Designing a minibinder against a putative hemerythrin

The binder covers a mostly helical surface of a putative hemerythrin, where hydrophobic side chains lie among charged and polar ones.

The target sequence is: MSFKWQESMSVGISVVDDDHKKLIAMIEQFRGLVDTLNEKSEKEAAIELDQVFYLLHDFTKTHFRREEMIMKALKYPDVKRHVVLHQELIKQLMTAYGKFKEERTKGNLQGPINELATLLNQWIVNHILQEDLQLKRMKKPTA

The starting design, an 83-residue minibinder, is: DDEDEEERIERLARRFREAFDEGVERIVEEVGGDDIDRVFERLIRYFVERRGIDDIDDDAEDVLYLRFVRLWDRFRRRRRRRR

Predicted structure:
Amino acid sequence: MSFKWQESMSVGISVVDDDHKKLIAMIEQFRGLVDTLNEKSEKEAAIELDQVFYLLHDFTKTHFRREEMIMKALKYPDVKRHVVLHQELIKQLMTAYGKFKEERTKGNLQGPINELATLLNQWIVNHILQEDLQLKRMKKPTA
Amino acid sequence: DDEDEEERIERLARRFREAFDEGVERIVEEVGGDDIDRVFERLIRYFVERRGIDDIDDDAEDVLYLRFVRLWDRFRRRRRRRR
């Protein structure tokens, strides 16, 4: 269930690896809050979730900007497709969070927040393991 | 023209390395060490001001950022070894 950074996930670029470690930590913090929702008042839980989510959103945008600069400098093939994937992930995250906030005003927390946690896990797996590992191949110039 | 532009950027990257070597330790202390983007921003300002470079276009900035990240990796590794 929980996702931990492993050395096999390294792309060989420390700023990207550090960002990935922090993204994993922030997603696990969010999941930890979800797991303890019933131990807090709804108001207290909502404040903490909003706080972690906005930090995650802001950090994700910053990480994507750094990654895009690196990809352009490396002349990574299909940078434009990768930029579009980043934009779509941000939109998906904001849409899922908006749905959560709307359902929260109706007293419905568990279903929508579990959907958001699932989206974050799927996003981190696809982004780190499938897309960003391609950067590892760019360390050696190819003809 | 692409070869001229690539060579211009490579010359900038070499001179940027000199600016990094001269200023990174002081700038890291000023920033607090963990905000890599703030270190890069201040190092670029130092590079521009000290070398009289009028403007760095987007393509050059991307290449300088990658160069900075690689220098930063080596810098951090050297600091860990001293401990």
């Amino acid at each position: 269930m929980s996702f931990k950074w492993q050395e096999s996930m390294s792309v060989g670029i420390s700023v990207v690896d550090d960002d990935h470690k922090k993204l994993i930590a922030m997603i696990e913090q969010f999941r930890g809050l979800v797991d303890t929702l019933n131990e807090k008042s709804e108001k207290e839980a909502a404040i903490e979730l909003d706080q972690v989510f906005y930090l995650l959103h802001d950090f994700t945008k910053t990480h994507f900007r750094r990654e895009e600069m690196i990809m352009k400098a490396l002349k990574y093939p299909d940078v434009k497709r990768h930029v579009v994937l980043h934009q779509e992930l941000i939109k998906q995250l904001m849409t899922a969070y908006g749905k959560f906030k709307e359902e929260r005003t109706k007293g419905n927390l568990q279903g929508p927040i579990n959907e958001l946690a699932t989206l974050l896990n799927q996003w981190i797996v696809n982004h780190i393991l499938q897309e960003d590992l391609q950067l590892k191949r760019m360390k050696k110039p190819t003809a | 023209d692409d070869e001229d532009e690539e060579e211009r950027i490579e010359r900038l990257a070499r001179r940027f390395r000199e600016a990094f070597d001269e200023g990174v330790e002081r700038i890291v202390e000023e920033v607090g060490g963990d905000d890599i983007d703030r270190v890069f921003e201040r190092l670029i300002r130092y590079f521009v001001e000290r070398r009289g470079i009028d403007d760095i276009d987007d393509d050059a900035e991307d290449v300088l950022y990658l160069r900075f990240v690689r220098l930063w990796d080596r810098f951090r590794r050297r600091r860990r070894r001293r401990r």

Every binding outcome here is computed from a predicted structure, and neither is measured. At the start, the binder's third helix lays Y65, L66 and V69 across the hydrophobic patch, with support from I36 and D37 on its second helix. Residues belong to the binder unless marked as the target's, and each variant is built from, and compared with, the best design so far.

What does Y65W do on the third helix? Result: the variant is predicted to bind worse. Tyrosine rests against target R66, M69 and I70, while the tryptophan variant cannot be placed reliably. The double ring may be too bulky here.

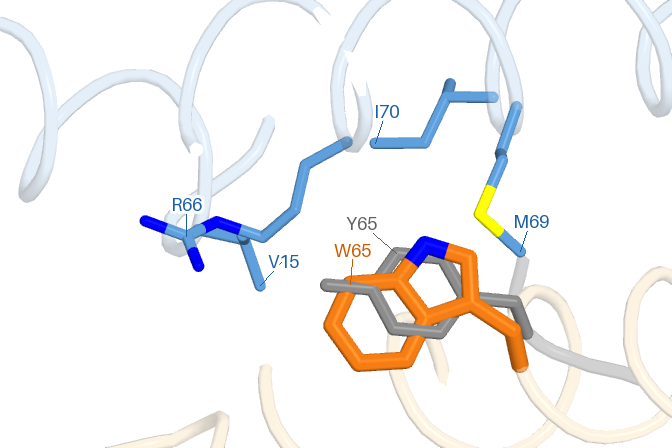
Y65W near target V15, R66, M69 and I70, with the old side chain gray, the new one orange and target residues blue. In every panel, a dashed line is a polar contact in that particular model; the discussion ignores those that don't recur across predictions.

What about E61I and Y65E, a helical turn apart? Result: predicted binding is worse. E61 originally touches target M69, as does Y65, and with both replaced the binding position becomes uncertain. Trading a ring for a charge beside hydrophobic residues could be costly, but either mutation may be responsible.

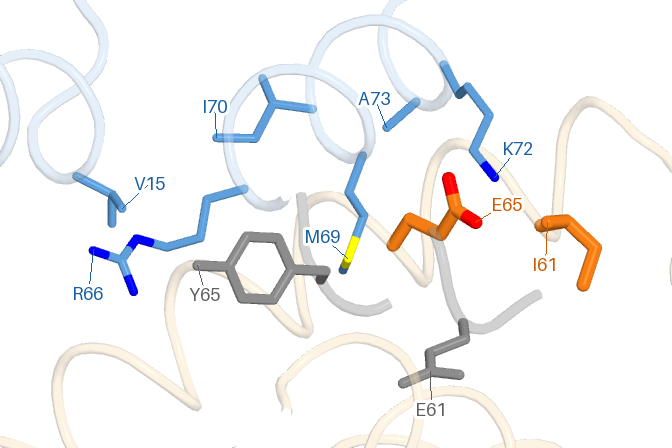
Y65E and E61I with target V15, R66, M69, I70, K72 and A73.

How does E61L fare alone? Result: it is predicted to bind worse. Leucine might seem a natural partner for target M69, yet no dependable complex emerges. The contacts do not explain why glutamate does better.

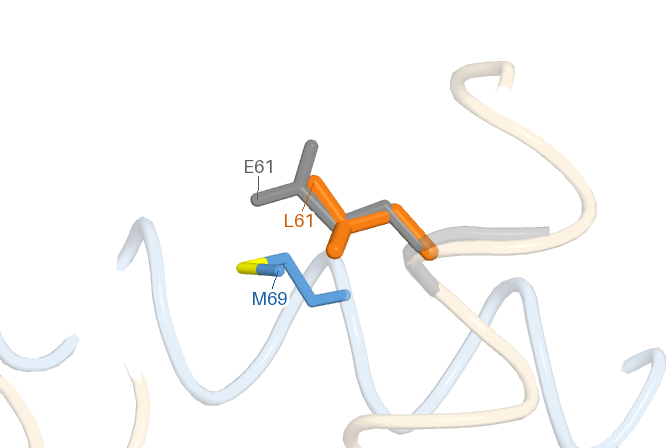
E61L beside target M69, overlaid on the earlier design's pose.

What happens with R70Q, further along the third helix? Result: the variant is predicted to bind far better and becomes the best design so far. Arginine only grazes target L74, whereas glutamine hydrogen bonds to the backbone of target P141 and touches target A143. Binder L66 also gains contact with target P141. A shorter, neutral side chain seems to suit the target's C-terminal tail.

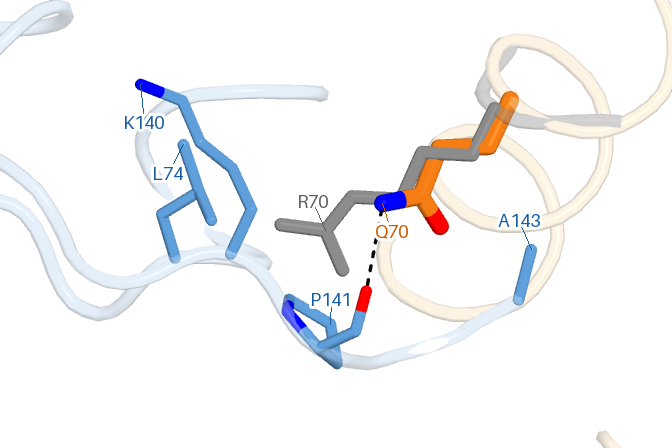
R70Q with target L74, K140, P141 and A143.

How does Q70W compare? Result: predicted binding is far worse. Glutamine's hold on the target's tail gives way to an uncertain arrangement, perhaps because a large, rigid ring cannot fit where a flexible chain does.

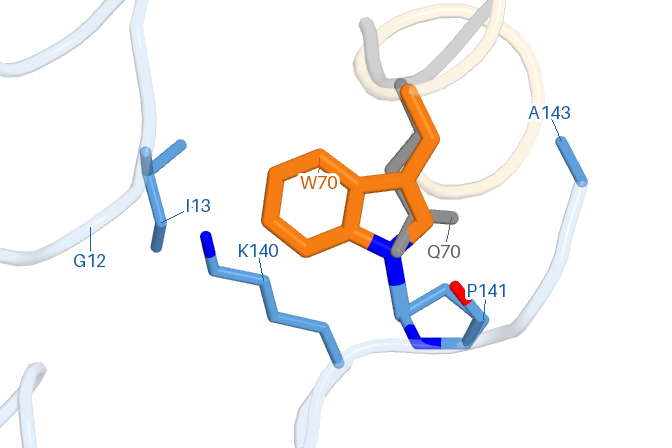
Q70W with target G12, I13, K140, P141 and A143.

What does removing a third-helix charge with D62Q do? Result: this variant is predicted to bind worse. Both side chains lie against target K72 and A73, so the contacts offer no clear explanation.

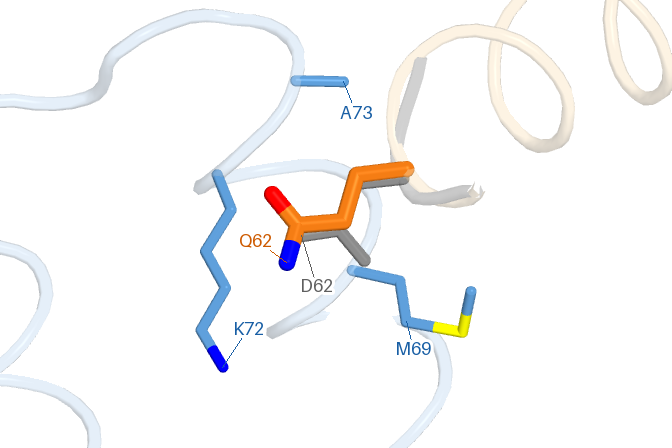
D62Q with target M69, K72 and A73.

What about Q70V? Result: it is predicted to bind much worse. Valine's side chain cannot reproduce the hydrogen bond to target P141, and the binder has no reliable placement. A short, branched side chain may fail to reach the tail.

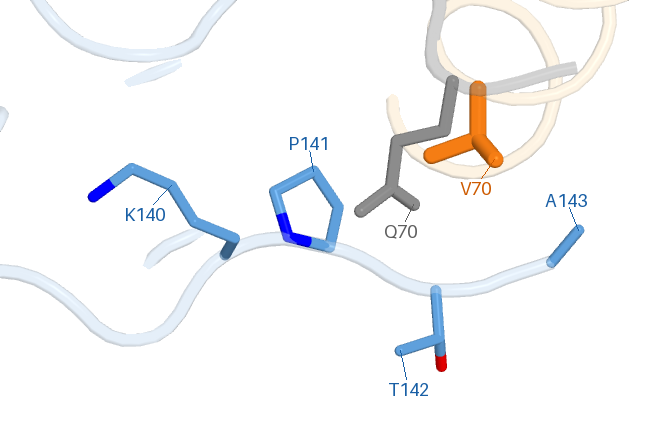
Q70V with target K140, P141, T142 and A143.

Does R17S, on the first helix, make a difference? Result: predicted binding is about the same, and R17 stays. Serine loses arginine's hydrogen bond to the backbone of target A143, while binder R67 picks up a contact with that residue. The bond appears dispensable.

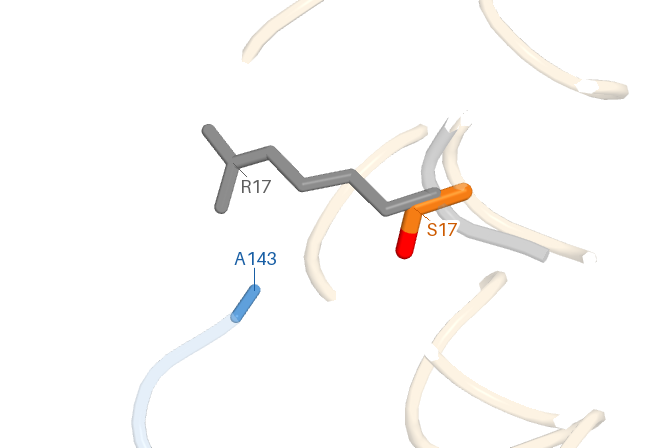
R17S beside target A143.

What happens when I36M on the second helix joins L66A on the third? Result: the pair is predicted to bind far worse. Beforehand, I36 meets target V15, and L66 nestles against target A73, L74 and P141. Afterward, the complex is uncertain. Alanine probably leaves a hydrophobic gap, although its effect cannot be separated from methionine's.

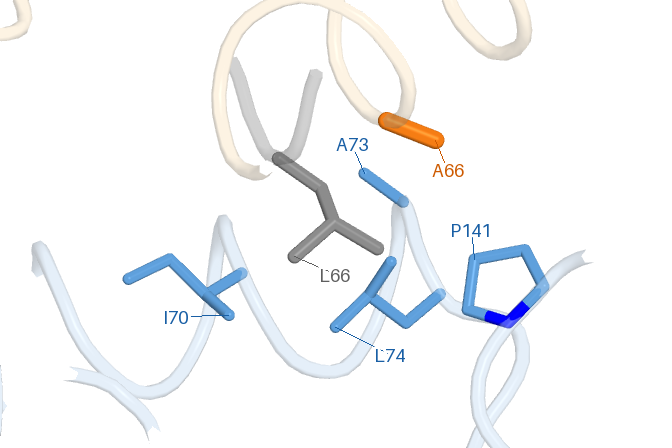
L66A with target I70, A73, L74 and P141.

How does R17M fare? Result: predicted binding is essentially unchanged, so the mutation is not kept. Methionine gives up the hydrogen bond to target A143 and finds no lasting contact, again suggesting that this bond contributes little.

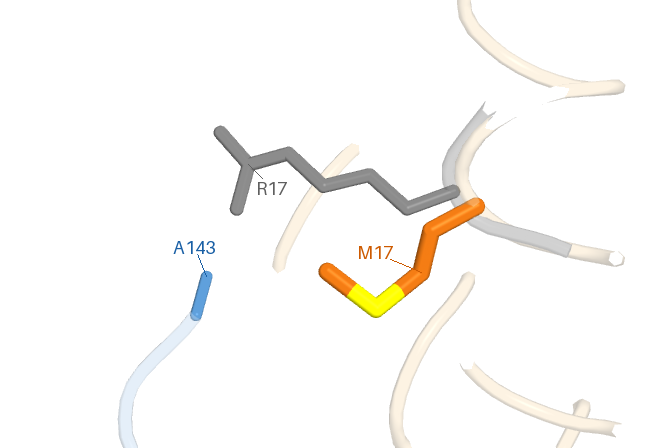
R17M beside target A143.

What does removing a hydroxyl with Y65F do? Result: the variant is predicted to bind better, and F65 is carried forward alongside Q70. Phenylalanine keeps tyrosine's contacts with target R66, M69 and I70. This largely nonpolar spot plausibly prefers the same ring without a polar group to bury.

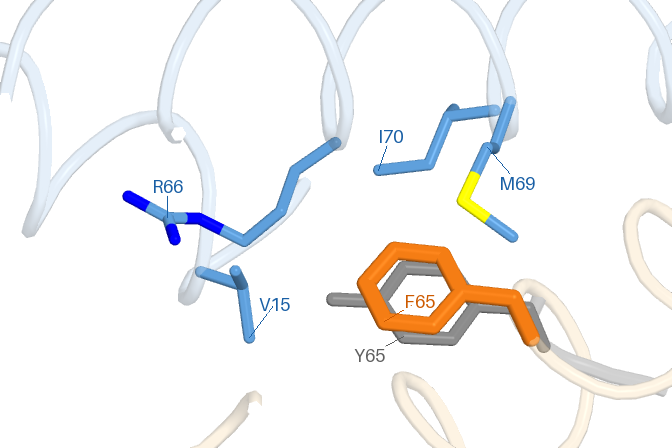
Y65F with target V15, R66, M69 and I70.

What about D62S? Result: predicted binding holds about level, and D62 stays. Aspartate touches target M69 and K72 in this design, while serine keeps only the methionine contact. Binder E61 gains a salt bridge to target R65, which may offset the loss.

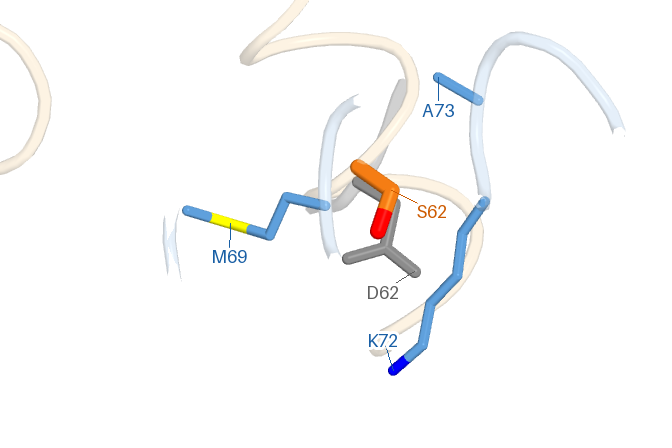
D62S with target M69, K72 and A73.

What does D37W do on the second helix? Result: the variant is predicted to bind far worse. Aspartate forms a salt bridge with target R66. Tryptophan spreads across target R65, R66 and M69 but carries no charge, suggesting that charge pairing matters more here than covering extra surface.

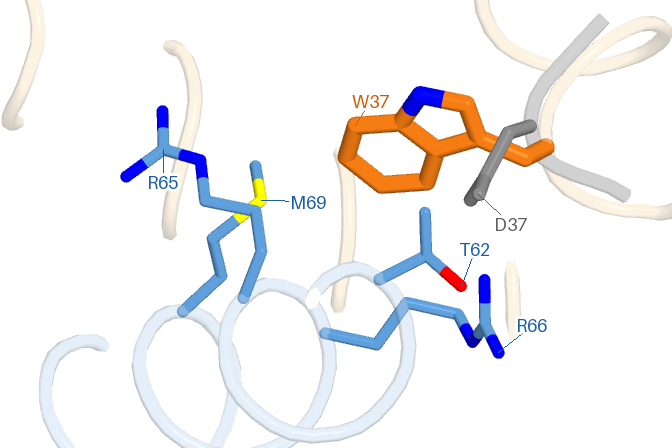
D37W with target T62, R65, R66 and M69.

How does V69Y fare on the third helix? Result: predicted binding is much worse. Valine sits against target V15, and with tyrosine no convincing complex is found. The space probably suits a small hydrophobic side chain.

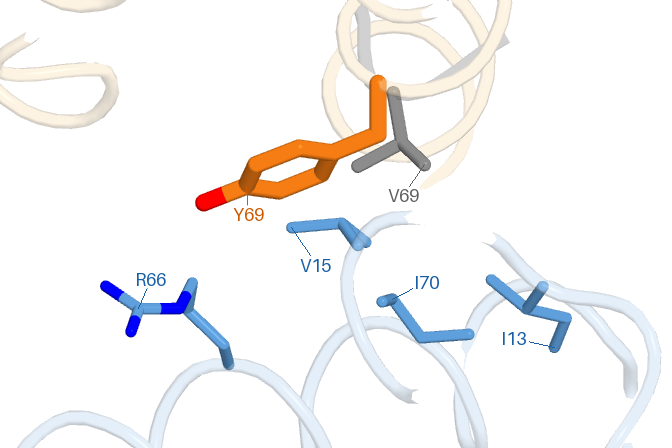
V69Y with target I13, V15, R66 and I70.

What happens with F65L? Result: it is predicted to bind far worse. The ring's fit against target R66, M69 and I70 gives way to an uncertain placement. Leucine is also hydrophobic, so the flat aromatic shape seems to matter.

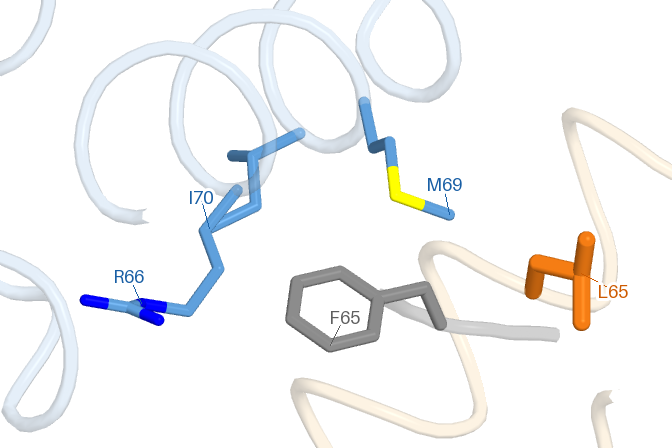
F65L with target R66, M69 and I70, overlaid on the earlier design's pose.

What about I36L with F40M, both on the second helix? Result: this variant is predicted to bind much worse. I36 contacts target V15 and F40 just brushes target M69, but the mutated binder cannot be positioned with confidence. Both changes preserve hydrophobic character, so shape may be the issue at either position.

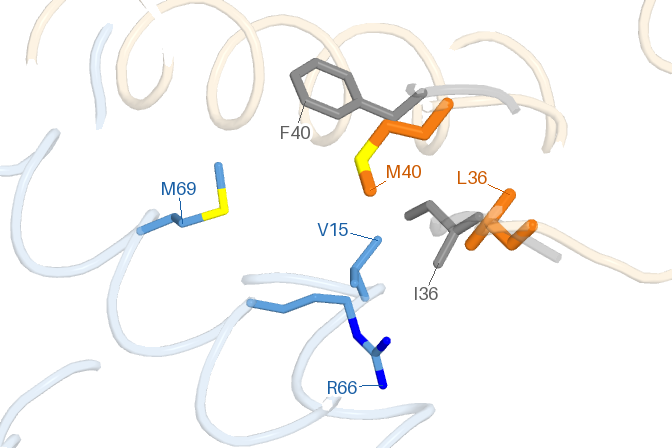
I36L and F40M with target V15, R66 and M69, overlaid on the earlier design's pose.

How do V63F and F65I fare together on the third helix? Result: predicted binding is far worse. V63 touches target A73 and F65 covers target R66, M69 and I70, whereas the variant has no trustworthy arrangement. The loss echoes F65L, though added bulk at position 63 could contribute.

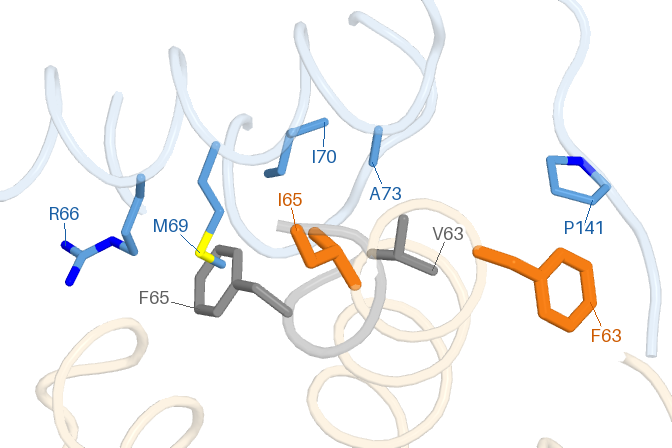
F65I and V63F with target R66, M69, I70, A73 and P141.

What does G23A on the first helix do together with Q70M? Result: the variant is predicted to bind better, and both mutations are kept. Methionine gives up glutamine's hydrogen bond and lies along target K140, P141 and A143. Binder L66 gains contact with target I70, and binder R74 with target A143. Position 23 has no consistent target contact before or after, although alanine generally stabilizes helices relative to glycine. Either mutation, or both, could account for the gain.

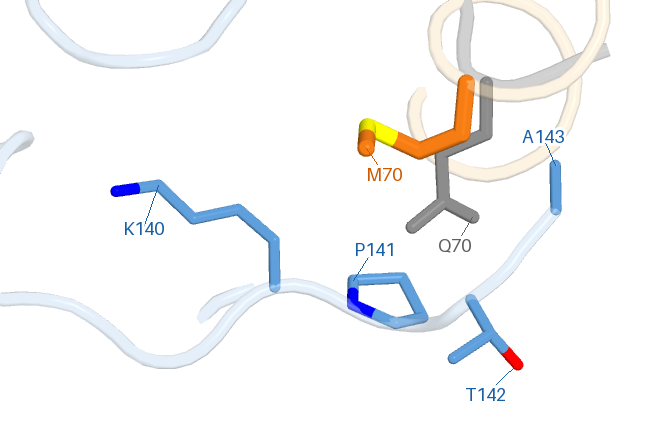
Q70M with target K140, P141, T142 and A143.

The best design overall carries G23A, Y65F and R70M relative to the start. It is predicted to bind far better than the starting design, with a confidently modelled interface.

Its sequence is: DDEDEEERIERLARRFREAFDEAVERIVEEVGGDDIDRVFERLIRYFVERRGIDDIDDDAEDVLFLRFVMLWDRFRRRRRRRR

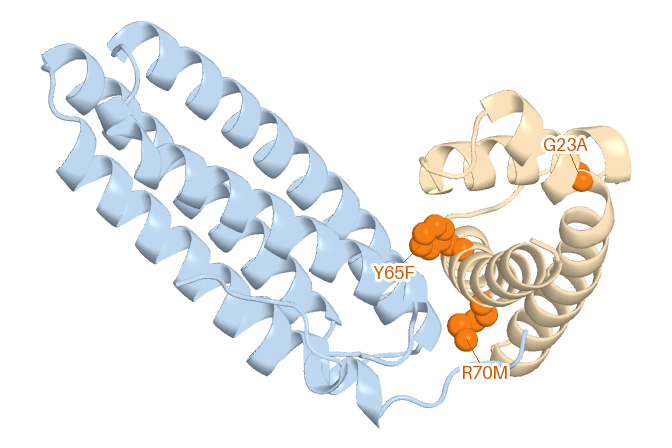
The whole final complex, with the target pale blue, the binder pale orange and side chains that differ from the start as orange spheres.

Against this target, the predictions favor a hydrophobic helix face with closely fitted side chains. Binder position 65 does best with phenylalanine against target R66, M69 and I70. Tyrosine is workable, while tryptophan and leucine fare poorly. Position 69 suits a compact valine beside target V15. I36 and L66 also look worth keeping, though the evidence comes only from paired mutations.

At position 70, the predictions favor a neutral, flexible side chain of medium length that reaches the target's tail. Glutamine serves, as does methionine in the company of G23A, while arginine, tryptophan and valine are best avoided.

Around this core, they favor an acidic D37 facing target R65 and R66, and glutamate over leucine at position 61. The final model also has D73 hydrogen bonding to target S14 and R76 pairing with target D18, though neither is varied. Position 17 is tolerant, and position 62 accepts serine but does worse with glutamine. Simply adding bulk is not rewarded: every tryptophan tried is predicted to weaken binding.